# Nanobody substitutions against a Streptomyces DUF4142 domain-containing protein

Target, a DUF4142 domain-containing protein from Streptomyces: MRMNRPCGAAVATMALAVAGVTVPATAAAPVTGPDVTFLKTIHQGNLAEIATAKDAQEHTTSACVKQAANMFVRDHTEFDAQVMALARSESITLPSTAAAAQQKQLTKLKSLHGKRVYNRVWLRDQDTSHRQALALIDKEVSSGKDTEIRAIAQAARPTVAKHLQAVSGGICPLNFPRDAEGVDGGA

Starting nanobody, numbered sequentially like the target: QVQLVESGGGLVQAGGSLRLSCAASGFTISRASTYWYRQAPGKEREWVAAIFWFGNITRYADSVKGRFTISRDNAKNTVYLQMNSLKPEDTAVYYCNVRLRIGPGRLVSYWGQGTQVTVSA

All structures and changes in binding here are computed, not measured.

## Step 1: P104S + G105D

P104S + G105D is predicted to impair binding severely. In the parent sequence, CDR3 Pro104 packs against target Glu90, and the Gly105 backbone hydrogen-bonds to it. The variant has no reliable pose. Losing the proline may loosen the loop, while aspartate could repel Glu90.

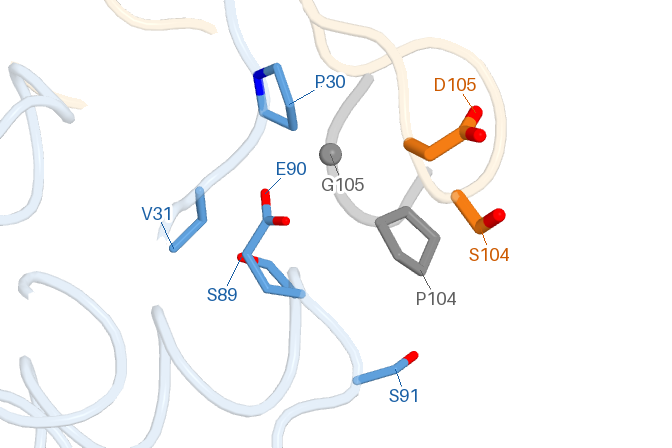
P104S + G105D overlaid on the parent pose near target Glu90, with old side chains gray, new ones orange and target residues blue. Each close-up shows one of several predicted models, with close polar atoms joined by dashes; the text counts only contacts that most of the models share.

## Step 2: F52E + F54L

With F52E + F54L, the nanobody is predicted to bind much worse. In CDR2, Phe52 rests on target Glu148 and Ala151, and Phe54 on Leu86, Glu148 and Ile152. No dependable pose remains, plausibly because both rings are gone and a new negative charge faces Glu148.

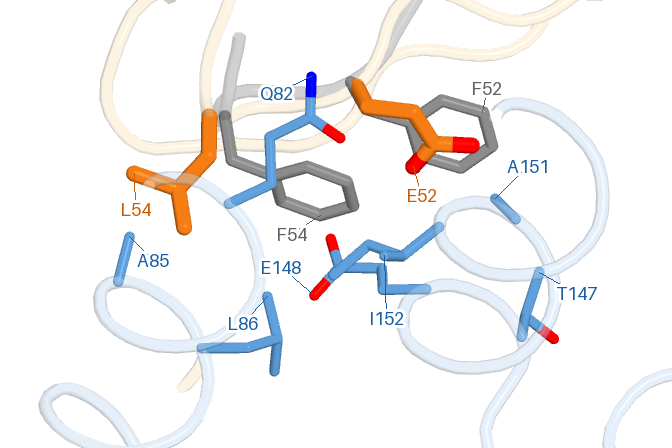
F52E + F54L overlaid on the parent pose near target Leu86, Glu148, Ala151 and Ile152.

## Step 3: I57L + R101K

I57L + R101K is expected to hurt. The pose shifts, and CDR2 residue 57 trades target Gln82 and Ile152 for Ala151, keeping Ala155. In CDR3, Arg101 forms salt bridges with target Glu90, Asp146 and Glu148. Lysine gains a hydrogen bond to Ser89 but loses Asp146, perhaps because its compact amine cannot span the cluster as arginine does.

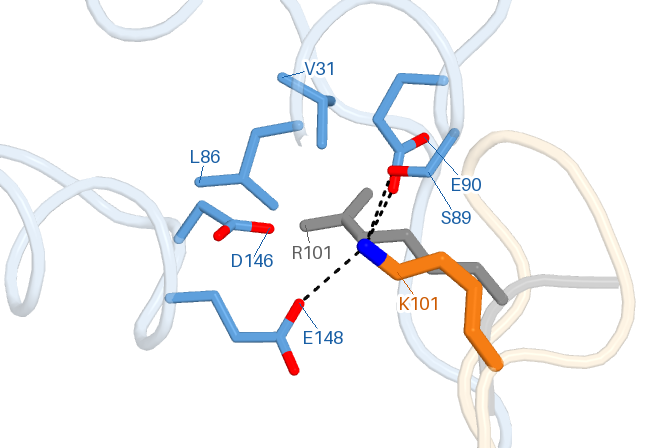
R101K beside target Ser89, Glu90, Asp146 and Glu148.

## Step 4: G55S + N56D

G55S + N56D is predicted to impair binding greatly. Both original CDR2 residues only graze target Gln82, so their contacts do not explain why the variant lacks a credible pose. The loop may need glycine's backbone freedom, or the acidic surface nearby may disfavor aspartate.

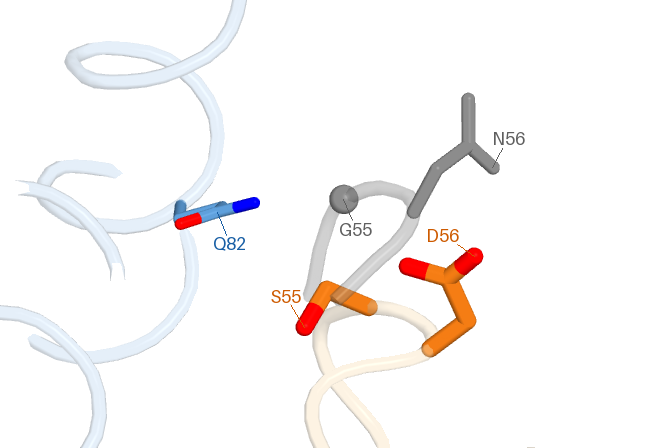
G55S + N56D near target Gln82.

## Step 5: F52A + F54R

The F52A + F54R variant is predicted to bind far worse. Its placement is uncertain. Alanine removes the ring covering target Ala151, and arginine brings charge to the greasy patch at Leu86 and Ile152. Any attraction to target Glu148 apparently fails to compensate.

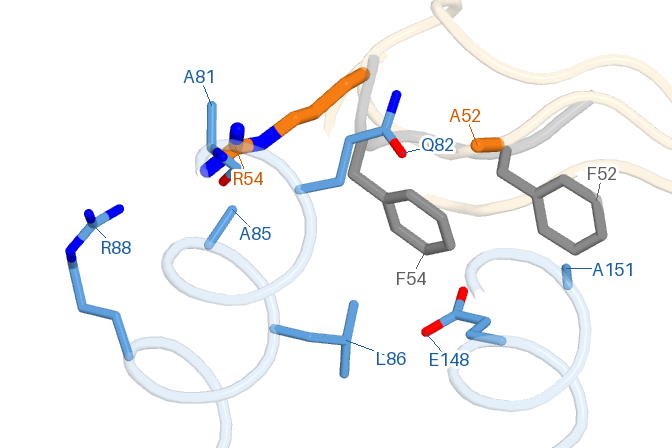
F52A + F54R overlaid on the parent pose near target Leu86, Glu148 and Ala151.

## Step 6: S33R + R101S

S33R + R101S is expected to hurt badly. CDR1 Ser33 normally hydrogen-bonds to target Glu148, which Arg101 also engages. The variant keeps the same net charge yet finds no convincing pose, suggesting that the arginine's location matters.

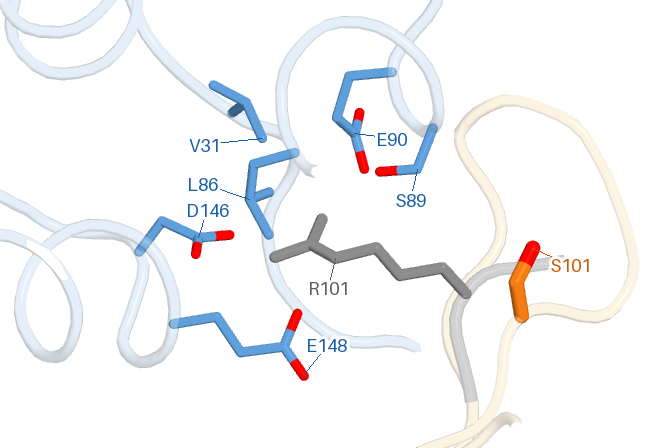
R101S overlaid on the parent pose near target Glu90, Asp146 and Glu148.

## Step 7: F52H + W53V

For F52H + W53V, much worse binding is predicted. CDR2 Trp53 lies across target Ala85, Leu86 and Ser89 and hydrogen-bonds to Glu148. Valine can supply neither that breadth nor that bond, and histidine is more polar than Phe52. Either change could explain the absence of a reliable pose.

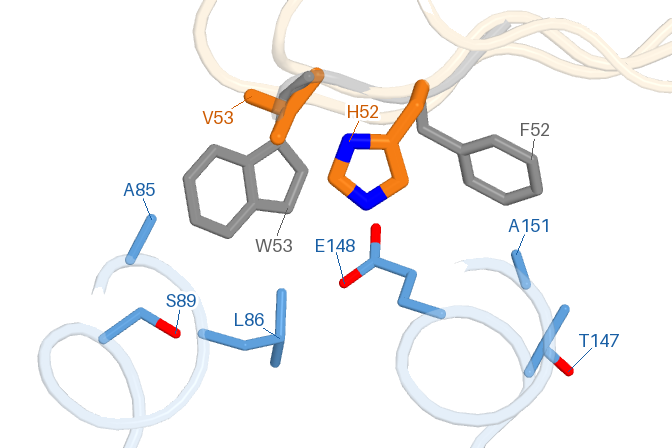
F52H + W53V overlaid on the parent pose near target Ala85, Leu86, Ser89 and Glu148.

## Step 8: R101Y + V108L

R101Y + V108L is predicted to impair binding sharply, leaving no trustworthy pose. Tyrosine cannot reproduce the salt bridges of Arg101, the likelier cause. CDR3 Val108 only brushes target Ala25 and Thr26, although a larger leucine might crowd that strand.

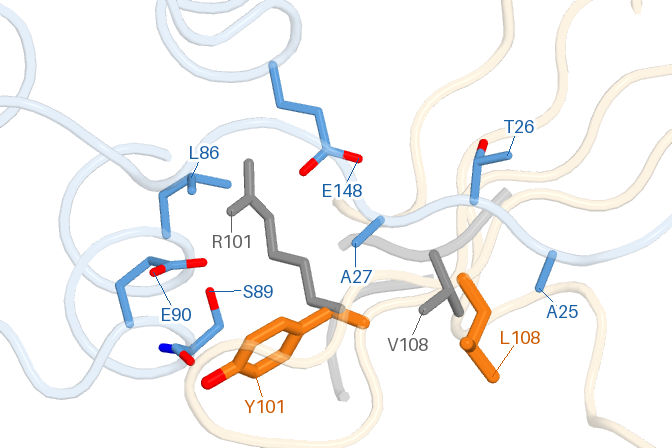
R101Y + V108L overlaid on the parent pose near target Ala25, Thr26, Glu90 and Glu148.

## Step 9: I102L + V108A

I102L + V108A is predicted to improve binding. CDR3 residue 102 has no consistent target contact before or after, and Ala108 just grazes target Thr26. These contacts do not explain the gain, but the pose shifts, so the loop may settle more favorably. This variant becomes the parent sequence.

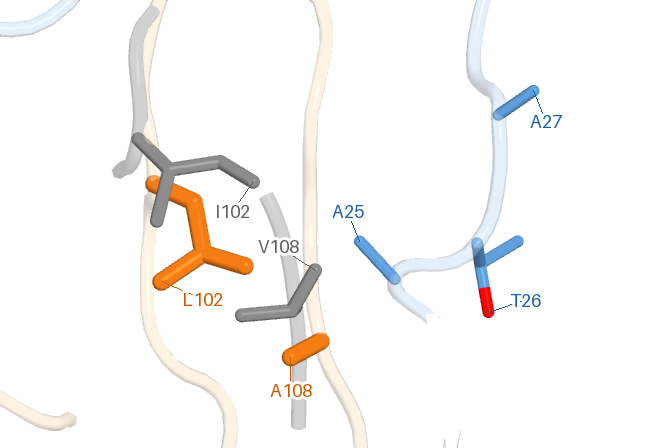
I102L + V108A near target Ala25, Thr26 and Ala27.

## Step 10: S33D + G55P

S33D + G55P is expected to hurt considerably. Aspartate puts a negative charge where Ser33 hydrogen-bonds to target Glu148. Proline restricts the CDR2 backbone where Gly55 skims target Gln82. Repulsion, loop strain or both could explain why no dependable pose emerges.

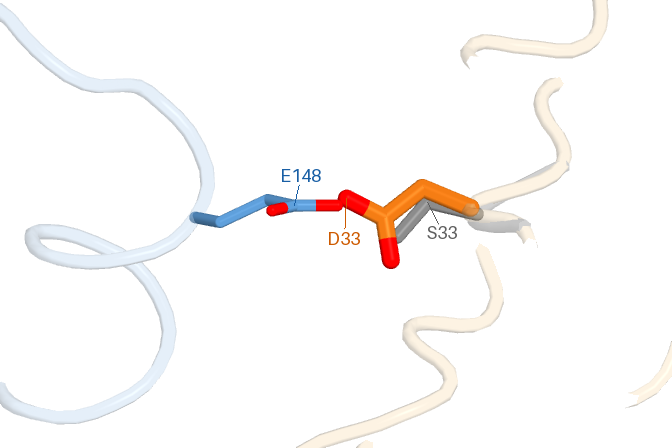
S33D overlaid on the parent pose beside target Glu148.

## Step 11: F52Y + S109E

The nanobody carrying F52Y + S109E is predicted to bind better. Tyr52 keeps an aromatic ring on target Ala151 but no longer packs on Glu148. In CDR3, Ser109 has no steady contact in this parent, whereas Glu109 lightly touches target Pro24 and Ala25. The pose shifts, and binder Tyr35 and Tyr110 lose their packing on target Thr147 and Val23, respectively. The contacts offer no clear reason for the gain. Both substitutions join the parent sequence.

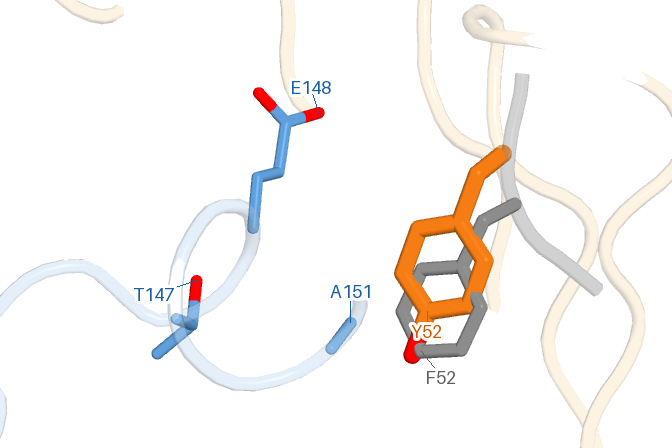
F52Y beside target Thr147, Glu148 and Ala151.

## Step 12: F54L + G105Q

F54L + G105Q is predicted to impair binding heavily, and the variant cannot be placed reliably. Phe54 now covers target Gln82, Leu86, Glu148 and Ile152, a surface leucine may fill poorly. Glutamine could also disturb the backbone shape that lets Gly105 hydrogen-bond to target Glu90.

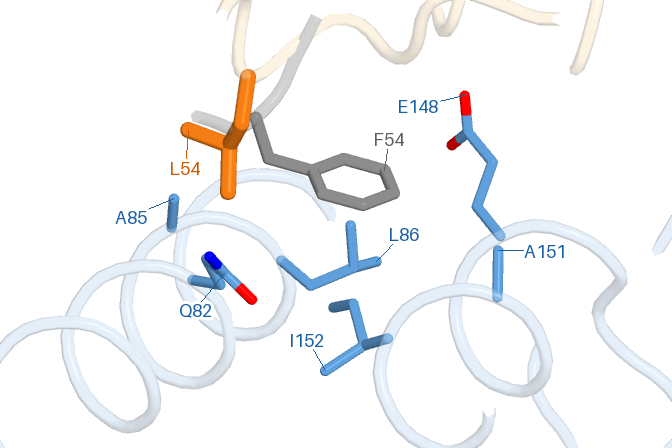
F54L overlaid on the parent pose near target Gln82, Leu86, Glu148 and Ile152.

## Step 13: R101D + G105H

With R101D + G105H, binding is predicted to be far worse. Aspartate reverses the charge facing target Glu90, Asp146 and Glu148, probably turning attraction into repulsion. Histidine adds bulk where Gly105 approaches Glu90. No credible pose results.

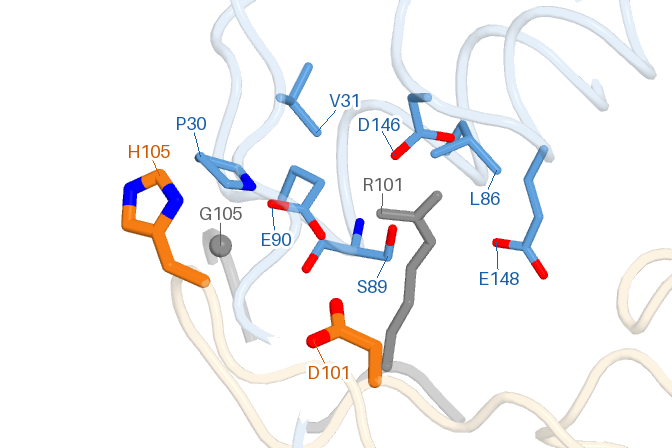
R101D + G105H overlaid on the parent pose near target Glu90, Asp146 and Glu148.

## Step 14: G103S + Y110F

G103S + Y110F is expected to hurt greatly. As the pose shifts, CDR3 residue 103 loses its faint contact with target Ser89 and Glu90. Tyr110 packs on target Pro24, whereas Phe110 only brushes Val23. These losses seem small for such a drop, so altered loop geometry may contribute.

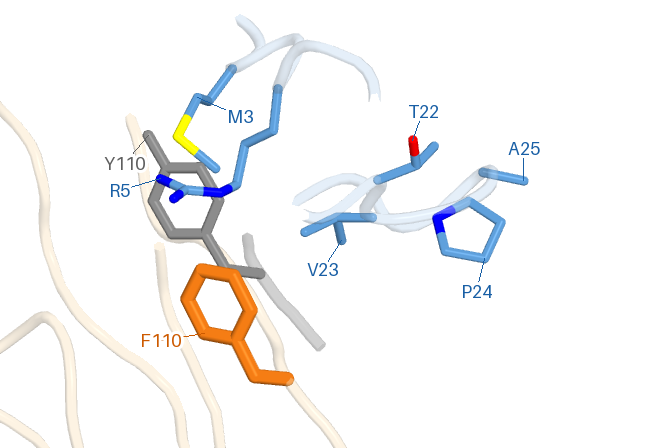
Y110F near target Val23, Pro24 and Ala25.

## Step 15: G103R + A108E

The G103R + A108E variant is predicted to bind worse. Arg103 only grazes target Ser89 and Glu90, forming no salt bridge, and Glu108 skims Ala25 as alanine does. Binder Pro104 even gains packing on target Ser91. The contacts leave the decline unexplained, though losing the flexibility of Gly103 would fit step 14 too.

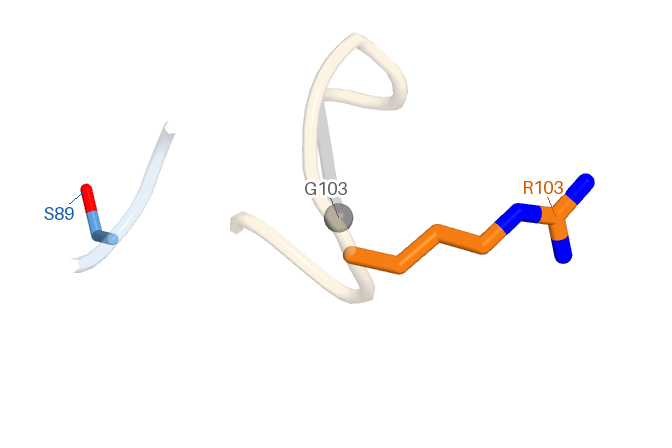
G103R beside target Ser89.

## Step 16: Y35S + Y110Q

Y35S + Y110Q is predicted to leave binding about the same. CDR1 residue 35 loses its light touch on target Thr147 and Glu148, and residue 110 moves its packing from target Pro24 to Val23. Binder Gly105 and Leu107 gain backbone hydrogen bonds with target Ala28 and Thr26, respectively, perhaps offsetting the lost rings. The parent sequence is retained.

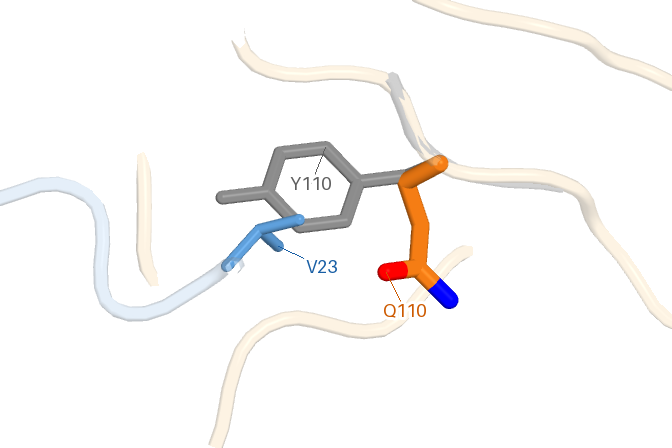
Y110Q near target Val23, with the previous binder overlaid on the new pose.

## The resulting design

The best design comes from step 11 and carries F52Y + I102L + V108A + S109E. It is predicted to bind far better than the starting nanobody, with moderate confidence in its modelled interface.

Final sequence: QVQLVESGGGLVQAGGSLRLSCAASGFTISRASTYWYRQAPGKEREWVAAIYWFGNITRYADSVKGRFTISRDNAKNTVYLQMNSLKPEDTAVYYCNVRLRLGPGRLAEYWGQGTQVTVSA

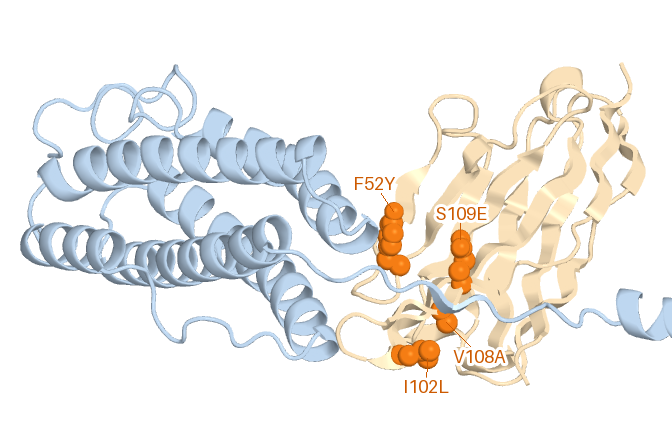
The final complex, with the target pale blue, the binder pale orange and side chains that differ from the start as orange spheres.

## What this target wants from a binder

Substitutions come in pairs throughout, so preferences at single positions are inferences.

The predictions favor arginine at binder position 101, facing target Glu90, Asp146 and Glu148, with a small hydrogen-bonding serine at 33. Every variant replacing Arg101 fares worse, even the one with lysine.

On the target's helices, they favor large aromatics from CDR2: Trp53 over Ala85, Leu86 and Ser89, Phe54 over Leu86 and Ile152, and tyrosine or phenylalanine at 52 over Ala151. Binder Ile57 extends this packing to target Gln82 and Ala155.

In CDR3, they favor keeping Pro104 and Gly105 against target Glu90, while the Leu107 backbone pairs with target Ala27. Leu102, Ala108 and Glu109 accompany predicted gains despite little direct contact, and the tyrosines at 35 and 110 appear replaceable, at least as a pair.

The predictions argue against placing acidic residues beside the target's acidic cluster, shrinking the CDR2 aromatics, or replacing the binder's glycines at 55, 103 and 105.